# A nanobody at the cysteine loops of a NifU domain

A cysteine on a short loop marks this site, alongside a glycine-rich loop and a helix bearing a tyrosine. The target is a NIF system FeS cluster assembly NifU N-terminal domain-containing protein, and the binder is a nanobody (VHH). All structures and outcomes here are computed predictions, and real binding may differ.

Target sequence: MEKGIPSDMYREHILELYKSPSNFGTLKNPSHESTEYNSVCGDEITIQLLIKNKVVKDIKFSGSGCVISTVSASLLTDKIKGMSPEDVKELSNKDILKLLKIKITPARIKCALLSLEAAKKALK

Starting nanobody: QVQLVESGGGLVQPRGSLRLSCAASGFTFSDAKMSWYRQAPGKEREMVSTIAGFNGKTNYSDSVKGRFTISRDNAKNTVYLHMNSLKPEDTAVYYCNAQDIEFDPWGQGTQVTVSS

Co-folded model of the target and the binder:
């Protein structure tokens, strides 16, 4: 996402990601997997990782969610591909909120963080 | 203007059925996650069921799983909740909610009363 994009253009980019998210799907033989569920809003995200030679070689996410949780998962999985598991574990909630580049209401913060929680738990 | 209008509530006997409808306007319905929540007297609002706009995937709270079915009709901008095998514990005001990138509107609610 480029810095300085006008709000309306960035909003349309977010909607494009929602409709066609990066890394959506499943892996045949994941090395790590976790599913996280937010009972308050009903969002569900599954993260599957393939780790080889201490690197996230491939990653997929699936599930159901709102625009925020789905776009967050798409952006996060793009960021994680190529990282070490240790670096993934060091990602903060603040790092993920920065990827979205939109204001997240308090009620929707858990939706924005769901994929990060799934990724970290998959690596436990 | 963004609006959600619920309908279909009423009084029903235990083990009966109802269909709730929520008509949406003022936003792109097909993009939104649509949800039903309910609030019984003296309790906090709780999620009942959701249906994603992206892939149509559904989720249900454990208390209604197997008894309730959520569906959407994008041509009519309407989400439904088919409630079967109703119990007195299902008595509540049922609210429709939509979530897209900008809007998080709620409907006014429709009362469902299950009496023995």
């Amino acid at each position: 996402m480029e810095k300085g994009i006008p709000s309306d253009m960035y909003r349309e980019h977010i909607l494009e990601l929602y409709k066609s998210p990066s890394n959506f799907g499943t892996l045949k033989n994941p090395s790590h997997e976790s599913t996280e569920y937010n009972s308050v809003c009903g969002d569900e995200i599954t993260i599957q990782l393939l780790i080889k030679n201490k690197v996230v070689k491939d990653i997929k996410f699936s599930g159901s969610g709102c625009v925020i949780s789905t776009v967050s998962a798409s952006l996060l999985t793009d960021k994680i591909k190529g990282m070490s598991p240790e670096d993934v574990k060091e990602l903060s909630n603040k790092d993920i909120l920065k990827l979205l580049k939109i204001k997240i209401t308090p009620a929707r913060i858990k939706c924005a963080l769901l994929s990060l929680e799934a990724a970290k738990k998959a690596l436990k | 203007q963004v609006q959600l209008v619920e309908s279909g509530g009423g009084l029903v006997q235990p083990r009966g059925s109802l269909r709730l409808s929520c008509a949406a306007s003022g936003f792109t319905f097909s993009d939104a996650k649509m949800s039903w929540y309910r609030q019984a007297p003296g309790k906090e609002r709780e999620m009942v069921s959701t249906i994603a706009g992206f892939n149509g995937k559904t989720n249900y709270s454990d208390s209604v799983k197997g008894r309730f079915t959520i569906s959407r009709d994008n041509a009519k901008n309407t989400v439904y909740l088919h409630m079967n095998s109703l119990k007195p514990e299902d008595t509540a005001v049922y609210y429709c909610n939509a979530q897209d990138i900008e809007f998080d509107p709620w409907g006014q609610g429709t009362q469902v009363t299950v009496s023995s």

Numbering runs sequentially along each chain, not by an antibody scheme. Each trial is compared with its parent, the best design so far.

## The cysteine loops and the neighbouring helix

Trial 1 combines K33Q in CDR1 with E102D in CDR3, and predicted affinity is lower. The parent's Lys33 forms a salt bridge with target Asp43, hydrogen-bonds to the Cys41 backbone and lies against Gly65 and Cys66. Its Glu102 pairs with target Arg11. Glutamine removes a charge and aspartate shortens a reach, but the variant has no reliable pose to show whether either matters.

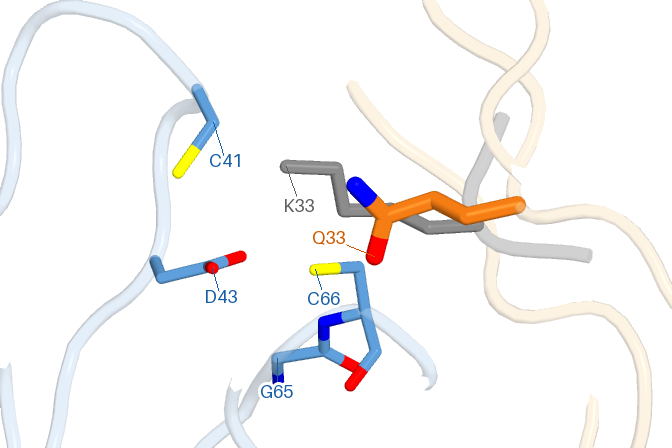
K33Q, with the old side chain in gray, the new one in orange, and target Cys41, Asp43, Gly65 and Cys66 in blue. These views use one predicted model apiece and draw its polar contacts as dashes; the text follows the consensus of the predictions, so the two can differ.

With G53Y and N59R, both in CDR2, computed binding goes down in trial 2. The backbone of binder Gly53 hydrogen-bonds to target Tyr18, while binder Asn59 bonds to target Ser64 and the Gly42 backbone. Much larger side chains may crowd these close contacts, although the variant cannot be placed with confidence.

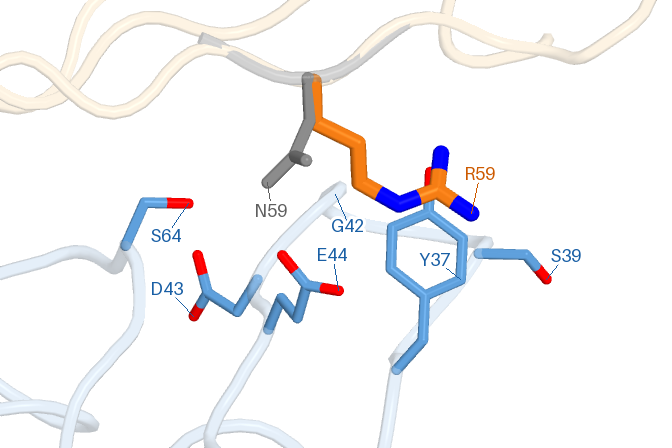
N59R laid onto the parent's pose, near target Gly42, Asp43, Glu44 and Ser64.

Trial 3 makes F54L, N59R and Q99G, which lower predicted affinity. The parent's Phe54 rests on target Tyr18, Pro21 and Phe24, and its Gln99, in CDR3, on target Arg108. The new contacts are uncertain. N59R recurs here, which casts suspicion on it without isolating it.

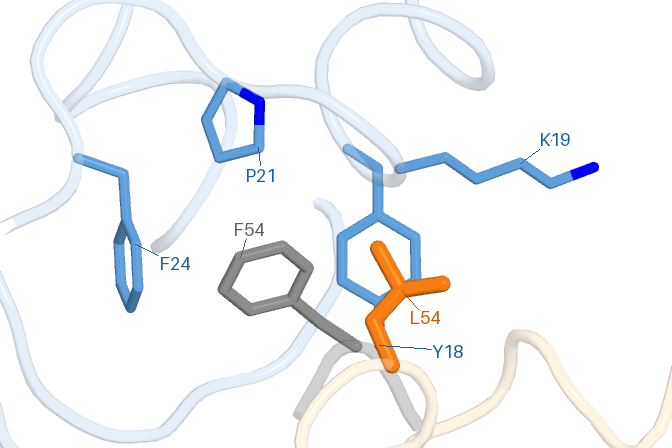
F54L superimposed on the parent's pose, beside target Tyr18, Lys19, Pro21 and Phe24.

F54Y and I101L leave computed binding about the same in trial 4, so the parent stays. Binder Tyr54 keeps the phenylalanine's contacts and also reaches target Thr70. In CDR3, Leu101 covers target Arg11, Ile14, Leu15 and Val67 just as isoleucine does. Both changes preserve the side chain's character, which probably explains the tolerance.

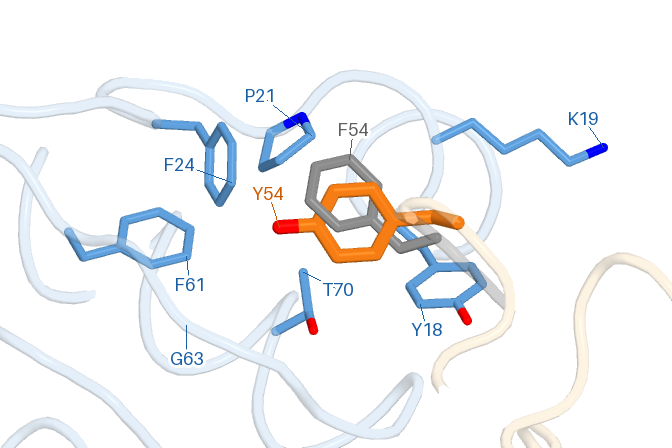
F54Y among target Tyr18, Pro21, Phe24 and Thr70.

Trial 5 pairs K33F with K57N, and predicted affinity holds level, so neither is kept. Binder Phe33 still lies on target Gly65 and Cys66 but gives up the Asp43 salt bridge and the Cys41 hydrogen bond. In CDR2, Asn57 hydrogen-bonds to target Gly63 and Ser64, which lysine merely rests against, while binder Ala52 loses touch with Ser64. The new bonds may offset the losses, and the lysine's charge appears dispensable in this combination.

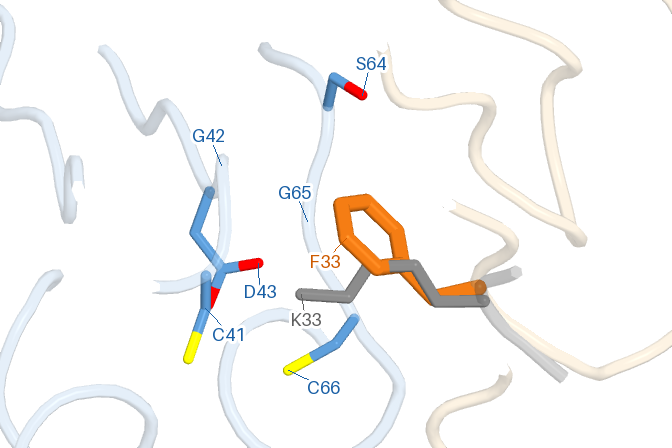
K33F beside target Cys41, Asp43, Gly65 and Cys66.

## The helix face around target Tyr18

In trial 6, A32I and G53H send computed binding down. The parent's Ala32, in CDR1, only grazes target Tyr18, the residue to which its Gly53 backbone bonds. No dependable pose emerges. Taken with trial 2, this suggests little room at binder position 53, though neither trial changes it alone.

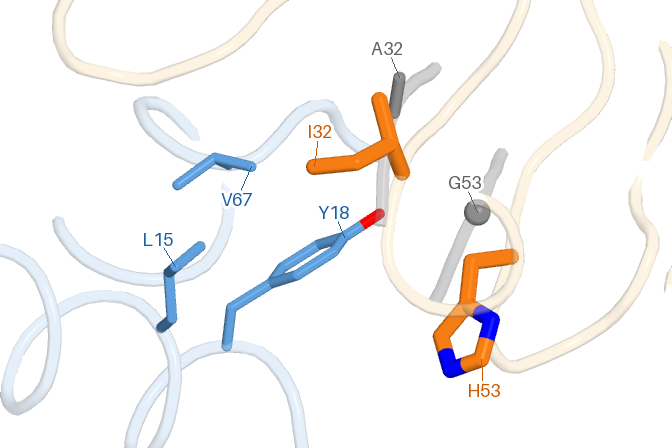
G53H and A32I near target Leu15, Tyr18 and Val67.

Trial 7 introduces D31G and F54L, and predicted affinity drops. The parent's Asp31, in CDR1, makes a salt bridge with target Lys19 and a backbone hydrogen bond to Tyr18. Glycine removes the charge and may loosen the loop, while leucine takes a flat ring away from the target's aromatic patch. Either could contribute, but the variant's geometry is unresolved.

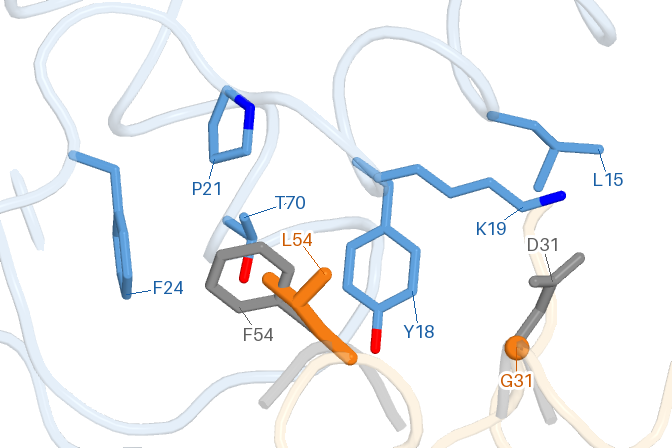
F54L and D31G facing target Tyr18, Lys19, Pro21 and Phe24.

For A52S with I101Q, in trial 8, computed binding falls. The parent's Ala52, in CDR2, touches target Ser64, and its Ile101 sits on the patch formed by target Ile14, Leu15 and Val67. A polar amide plausibly suits that greasy surface poorly, though without a trustworthy pose the serine cannot be cleared.

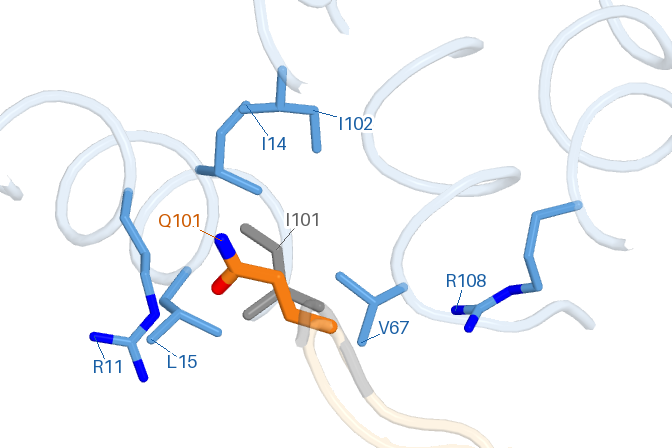
I101Q against target Arg11, Ile14, Leu15 and Val67.

## Target Gly42, Ser64 and their surroundings

Trial 9 brings together K33G, F54Y and N55Q, and predicted affinity is lower. Glycine strips out the binder side chain that spans target Asp43 and Cys66. Glutamine lengthens CDR2's Asn55, which bonds to the backbone of target Gly63 in the parent. The new arrangement is uncertain, but since trial 4 tolerates F54Y, the other changes are likelier causes.

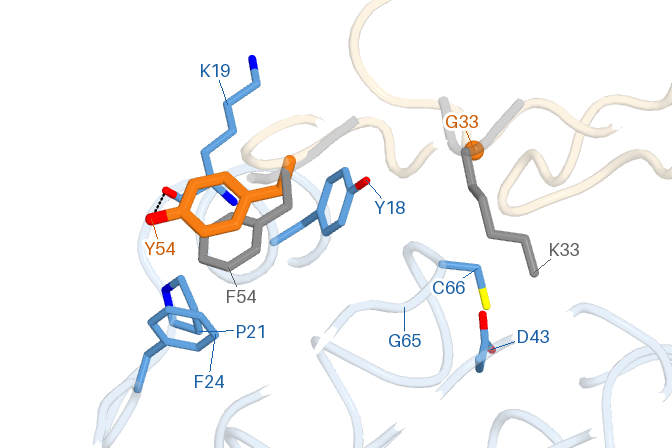
F54Y and K33G with target Tyr18, Phe24, Asp43 and Cys66.

A32P and N59Y make up trial 10, where computed binding goes down. Proline restricts the CDR1 backbone next to binder Lys33, and tyrosine replaces the compact amide that bonds to target Gly42 and Ser64. The variant finds no convincing placement. As with arginine, excess bulk at binder position 59 is one possible reading.

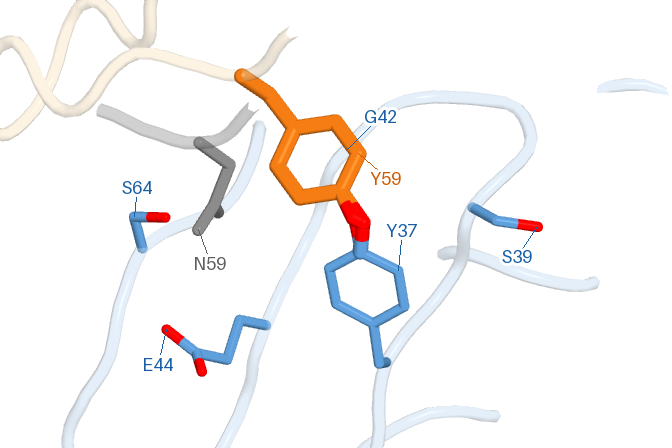
N59Y near target Tyr37, Ser39, Gly42, Glu44 and Ser64.

Trial 11 tests K33W with K57Y and gives lower predicted affinity. Both parent lysines lie along the target loop from Gly63 to Cys66, and where their replacements would sit is unclear. Trial 5 loses both charges without a net penalty, so the size of the new rings seems a better explanation than charge alone.

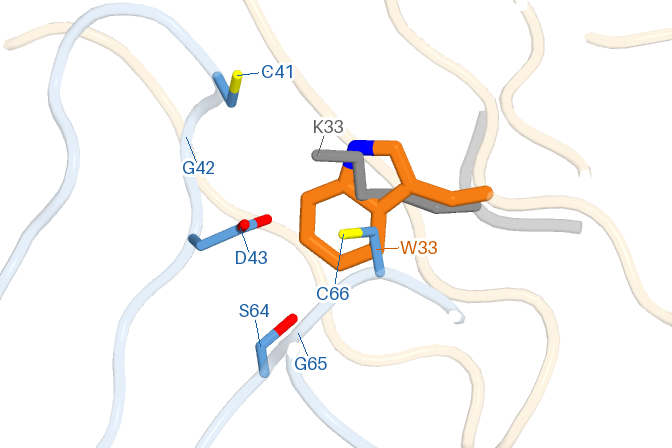
K33W beside target Cys41, Asp43, Ser64 and Cys66.

After F54I and E102D in trial 12, computed binding is essentially unchanged, and the starting design remains the parent. Binder Ile54 keeps its backbone bond and packing with target Tyr18 but lets go of Pro21 and Phe24. Binder Asp102 retains the salt bridge to target Arg11 while losing the packing there. A ring at position 54 thus looks optional, and K33Q becomes the likelier cause of the decline in trial 1.

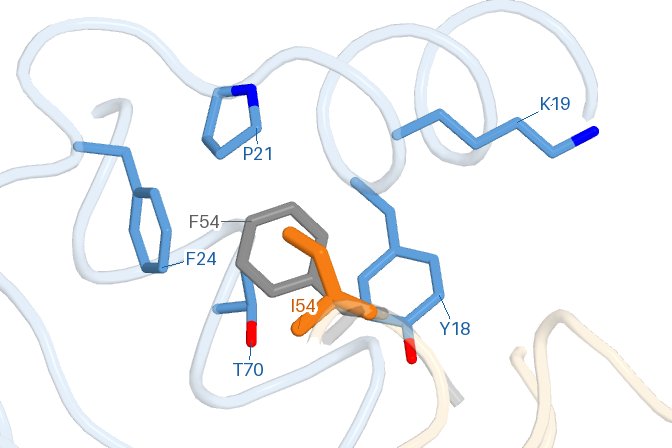
F54I with target Tyr18, Lys19, Pro21 and Phe24.

Trial 13 combines A52D with Q99R, and predicted affinity is far higher, making this the new parent. Where alanine only touches target Ser64, binder Asp52 also hydrogen-bonds to it and to the Gly65 backbone. A short carboxylate is well suited to accepting bonds from a hydroxyl and a backbone NH. Binder Arg99 keeps glutamine's contact with target Arg108 and extends to Cys41.

The surroundings adjust too. Binder Lys33 moves its hydrogen bond from the backbone of target Cys41 to that of Gly42 and gains a bond to Ser64, and the binder's framework Tyr37 settles against target Val40. Binder Asn55 loses its bond to target Gly63, and binder Ile101 leaves target Leu15. The richer polar network may explain the gain, but the credit cannot be divided between the changes.

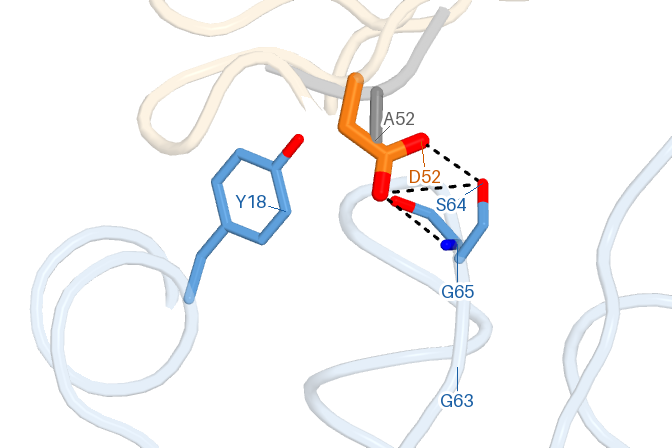
A52D beside target Tyr18, Gly63, Ser64 and Gly65.

With K33I and R99F in trial 14, computed binding goes down sharply. The parent's Lys33 engages target Gly42, Asp43 and Ser64, and its Arg99 lies against target Cys41 and Arg108. Isoleucine cannot make the lysine's polar bonds, and phenylalanine lacks arginine's flexible reach. Disruption of the network around these loops is plausible, though there is no reliable pose to confirm it.

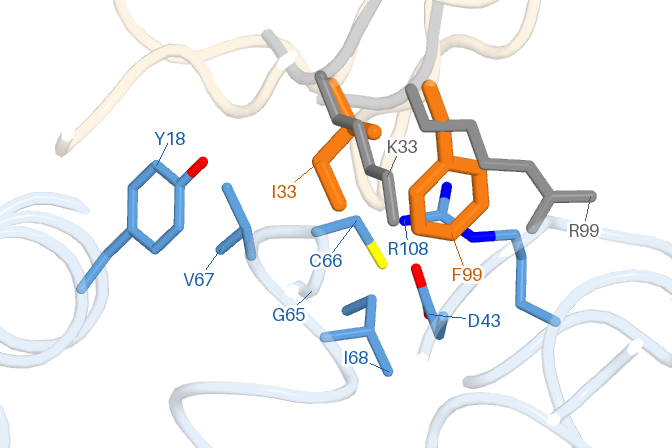
R99F and K33I overlaid on the parent's pose, with target Asp43, Cys66, Val67 and Arg108.

## CDR3 and the edges of the interface

Trial 15 makes I101Y and E102L, with little effect on predicted affinity, and neither is carried forward. Binder Tyr101 keeps the parent's contacts with target Arg11, Ile14 and Ile102, loses Val67, and bonds through its backbone to Arg108. Binder Leu102 trades the salt bridge with target Arg11 for nonpolar contact with target Ile102. These exchanges appear to balance.

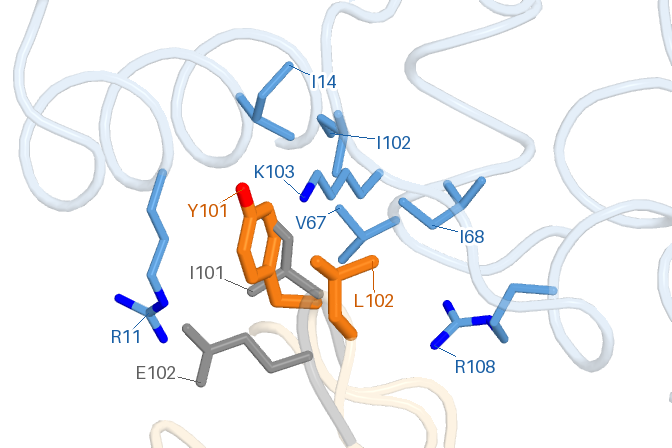
I101Y and E102L among target Arg11, Ile14, Val67, Ile102 and Arg108.

K57I, I101L and F103Y come together in trial 16, and computed binding goes up, so all are kept. Binder Ile57 only brushes target Phe24, Gly63 and Ser64, whereas lysine rests against the latter two. Binder Leu101 stays on target Arg11, Ile14 and Val67 but leaves Ile102. Binder position 103 scarcely reaches target Arg108 with either ring. The contacts do not explain the improvement.

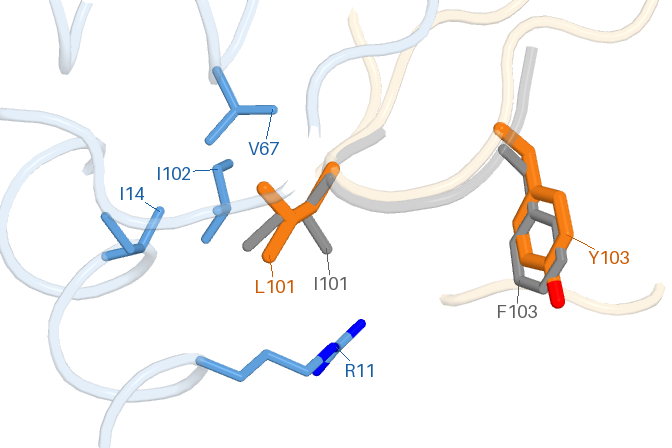
I101L and F103Y with target Arg11, Ile14, Val67 and Ile102.

Trial 17 applies F54Y and Y103D, and predicted affinity is higher, so both are retained. In this parent, binder Phe54 lies on target Tyr18 and Lys19, and tyrosine does the same. Binder Asp103, like the tyrosine it replaces, hardly meets target Arg108, and binder Asp104 loses its contact with that arginine. Longer-range attraction between the new acid and Arg108 is conceivable, but no new contact accounts for the gain.

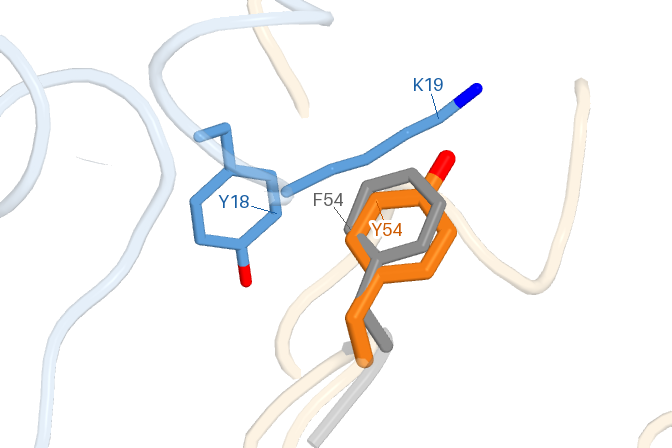
F54Y against target Tyr18 and Lys19.

## What the site asks of a binder

The best design comes from trial 17 and carries A52D, F54Y, K57I, Q99R, I101L and F103D. Its predicted affinity is far higher than that of the starting nanobody, and its interface is modelled with moderate confidence.

Final nanobody: QVQLVESGGGLVQPRGSLRLSCAASGFTFSDAKMSWYRQAPGKEREMVSTIDGYNGITNYSDSVKGRFTISRDNAKNTVYLHMNSLKPEDTAVYYCNARDLEDDPWGQGTQVTVSS

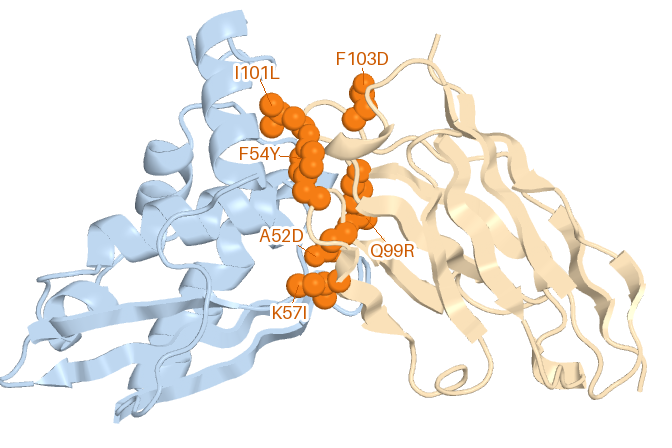
The whole final complex, with the target in pale blue, the binder in pale orange and the side chains that differ from the start as orange spheres.

The predictions favor a polar network against the target's cysteine loops. Binder Asp52 bonds to target Ser64 and Gly65, binder Lys33 to target Gly42, Asp43 and Ser64, and binder Asn59 to target Gly42. The framework adds Tyr37 on target Val40 and Met47 on target Gly42. Asp52 and Arg99 are best kept as a pair, since the largest gain comes with both, although Arg99 reaches target Cys41 while lying close to the like charge of Arg108.

Along the helix, the predictions favor glycine at binder position 53, a sizeable side chain such as tyrosine at 54 against target Tyr18, and a largely hydrophobic one such as leucine at 101 over target Ile14 and Val67. An acid at binder position 102 pairs with target Arg11 but appears replaceable. Binder Ile57 and Asp103 accompany gains for unclear reasons.

The predictions disfavor combinations that put bulky residues at binder positions 53 or 59, glutamine at 101, or glycine, glutamine, isoleucine or tryptophan at 33. Designs with Gly31, Leu54 or a replacement for Ala32 also fare worse, and the steepest fall in computed binding comes from making Lys33 and Arg99 hydrophobic together. Each of these cautions rests on changes made in groups, so none is established for a single residue.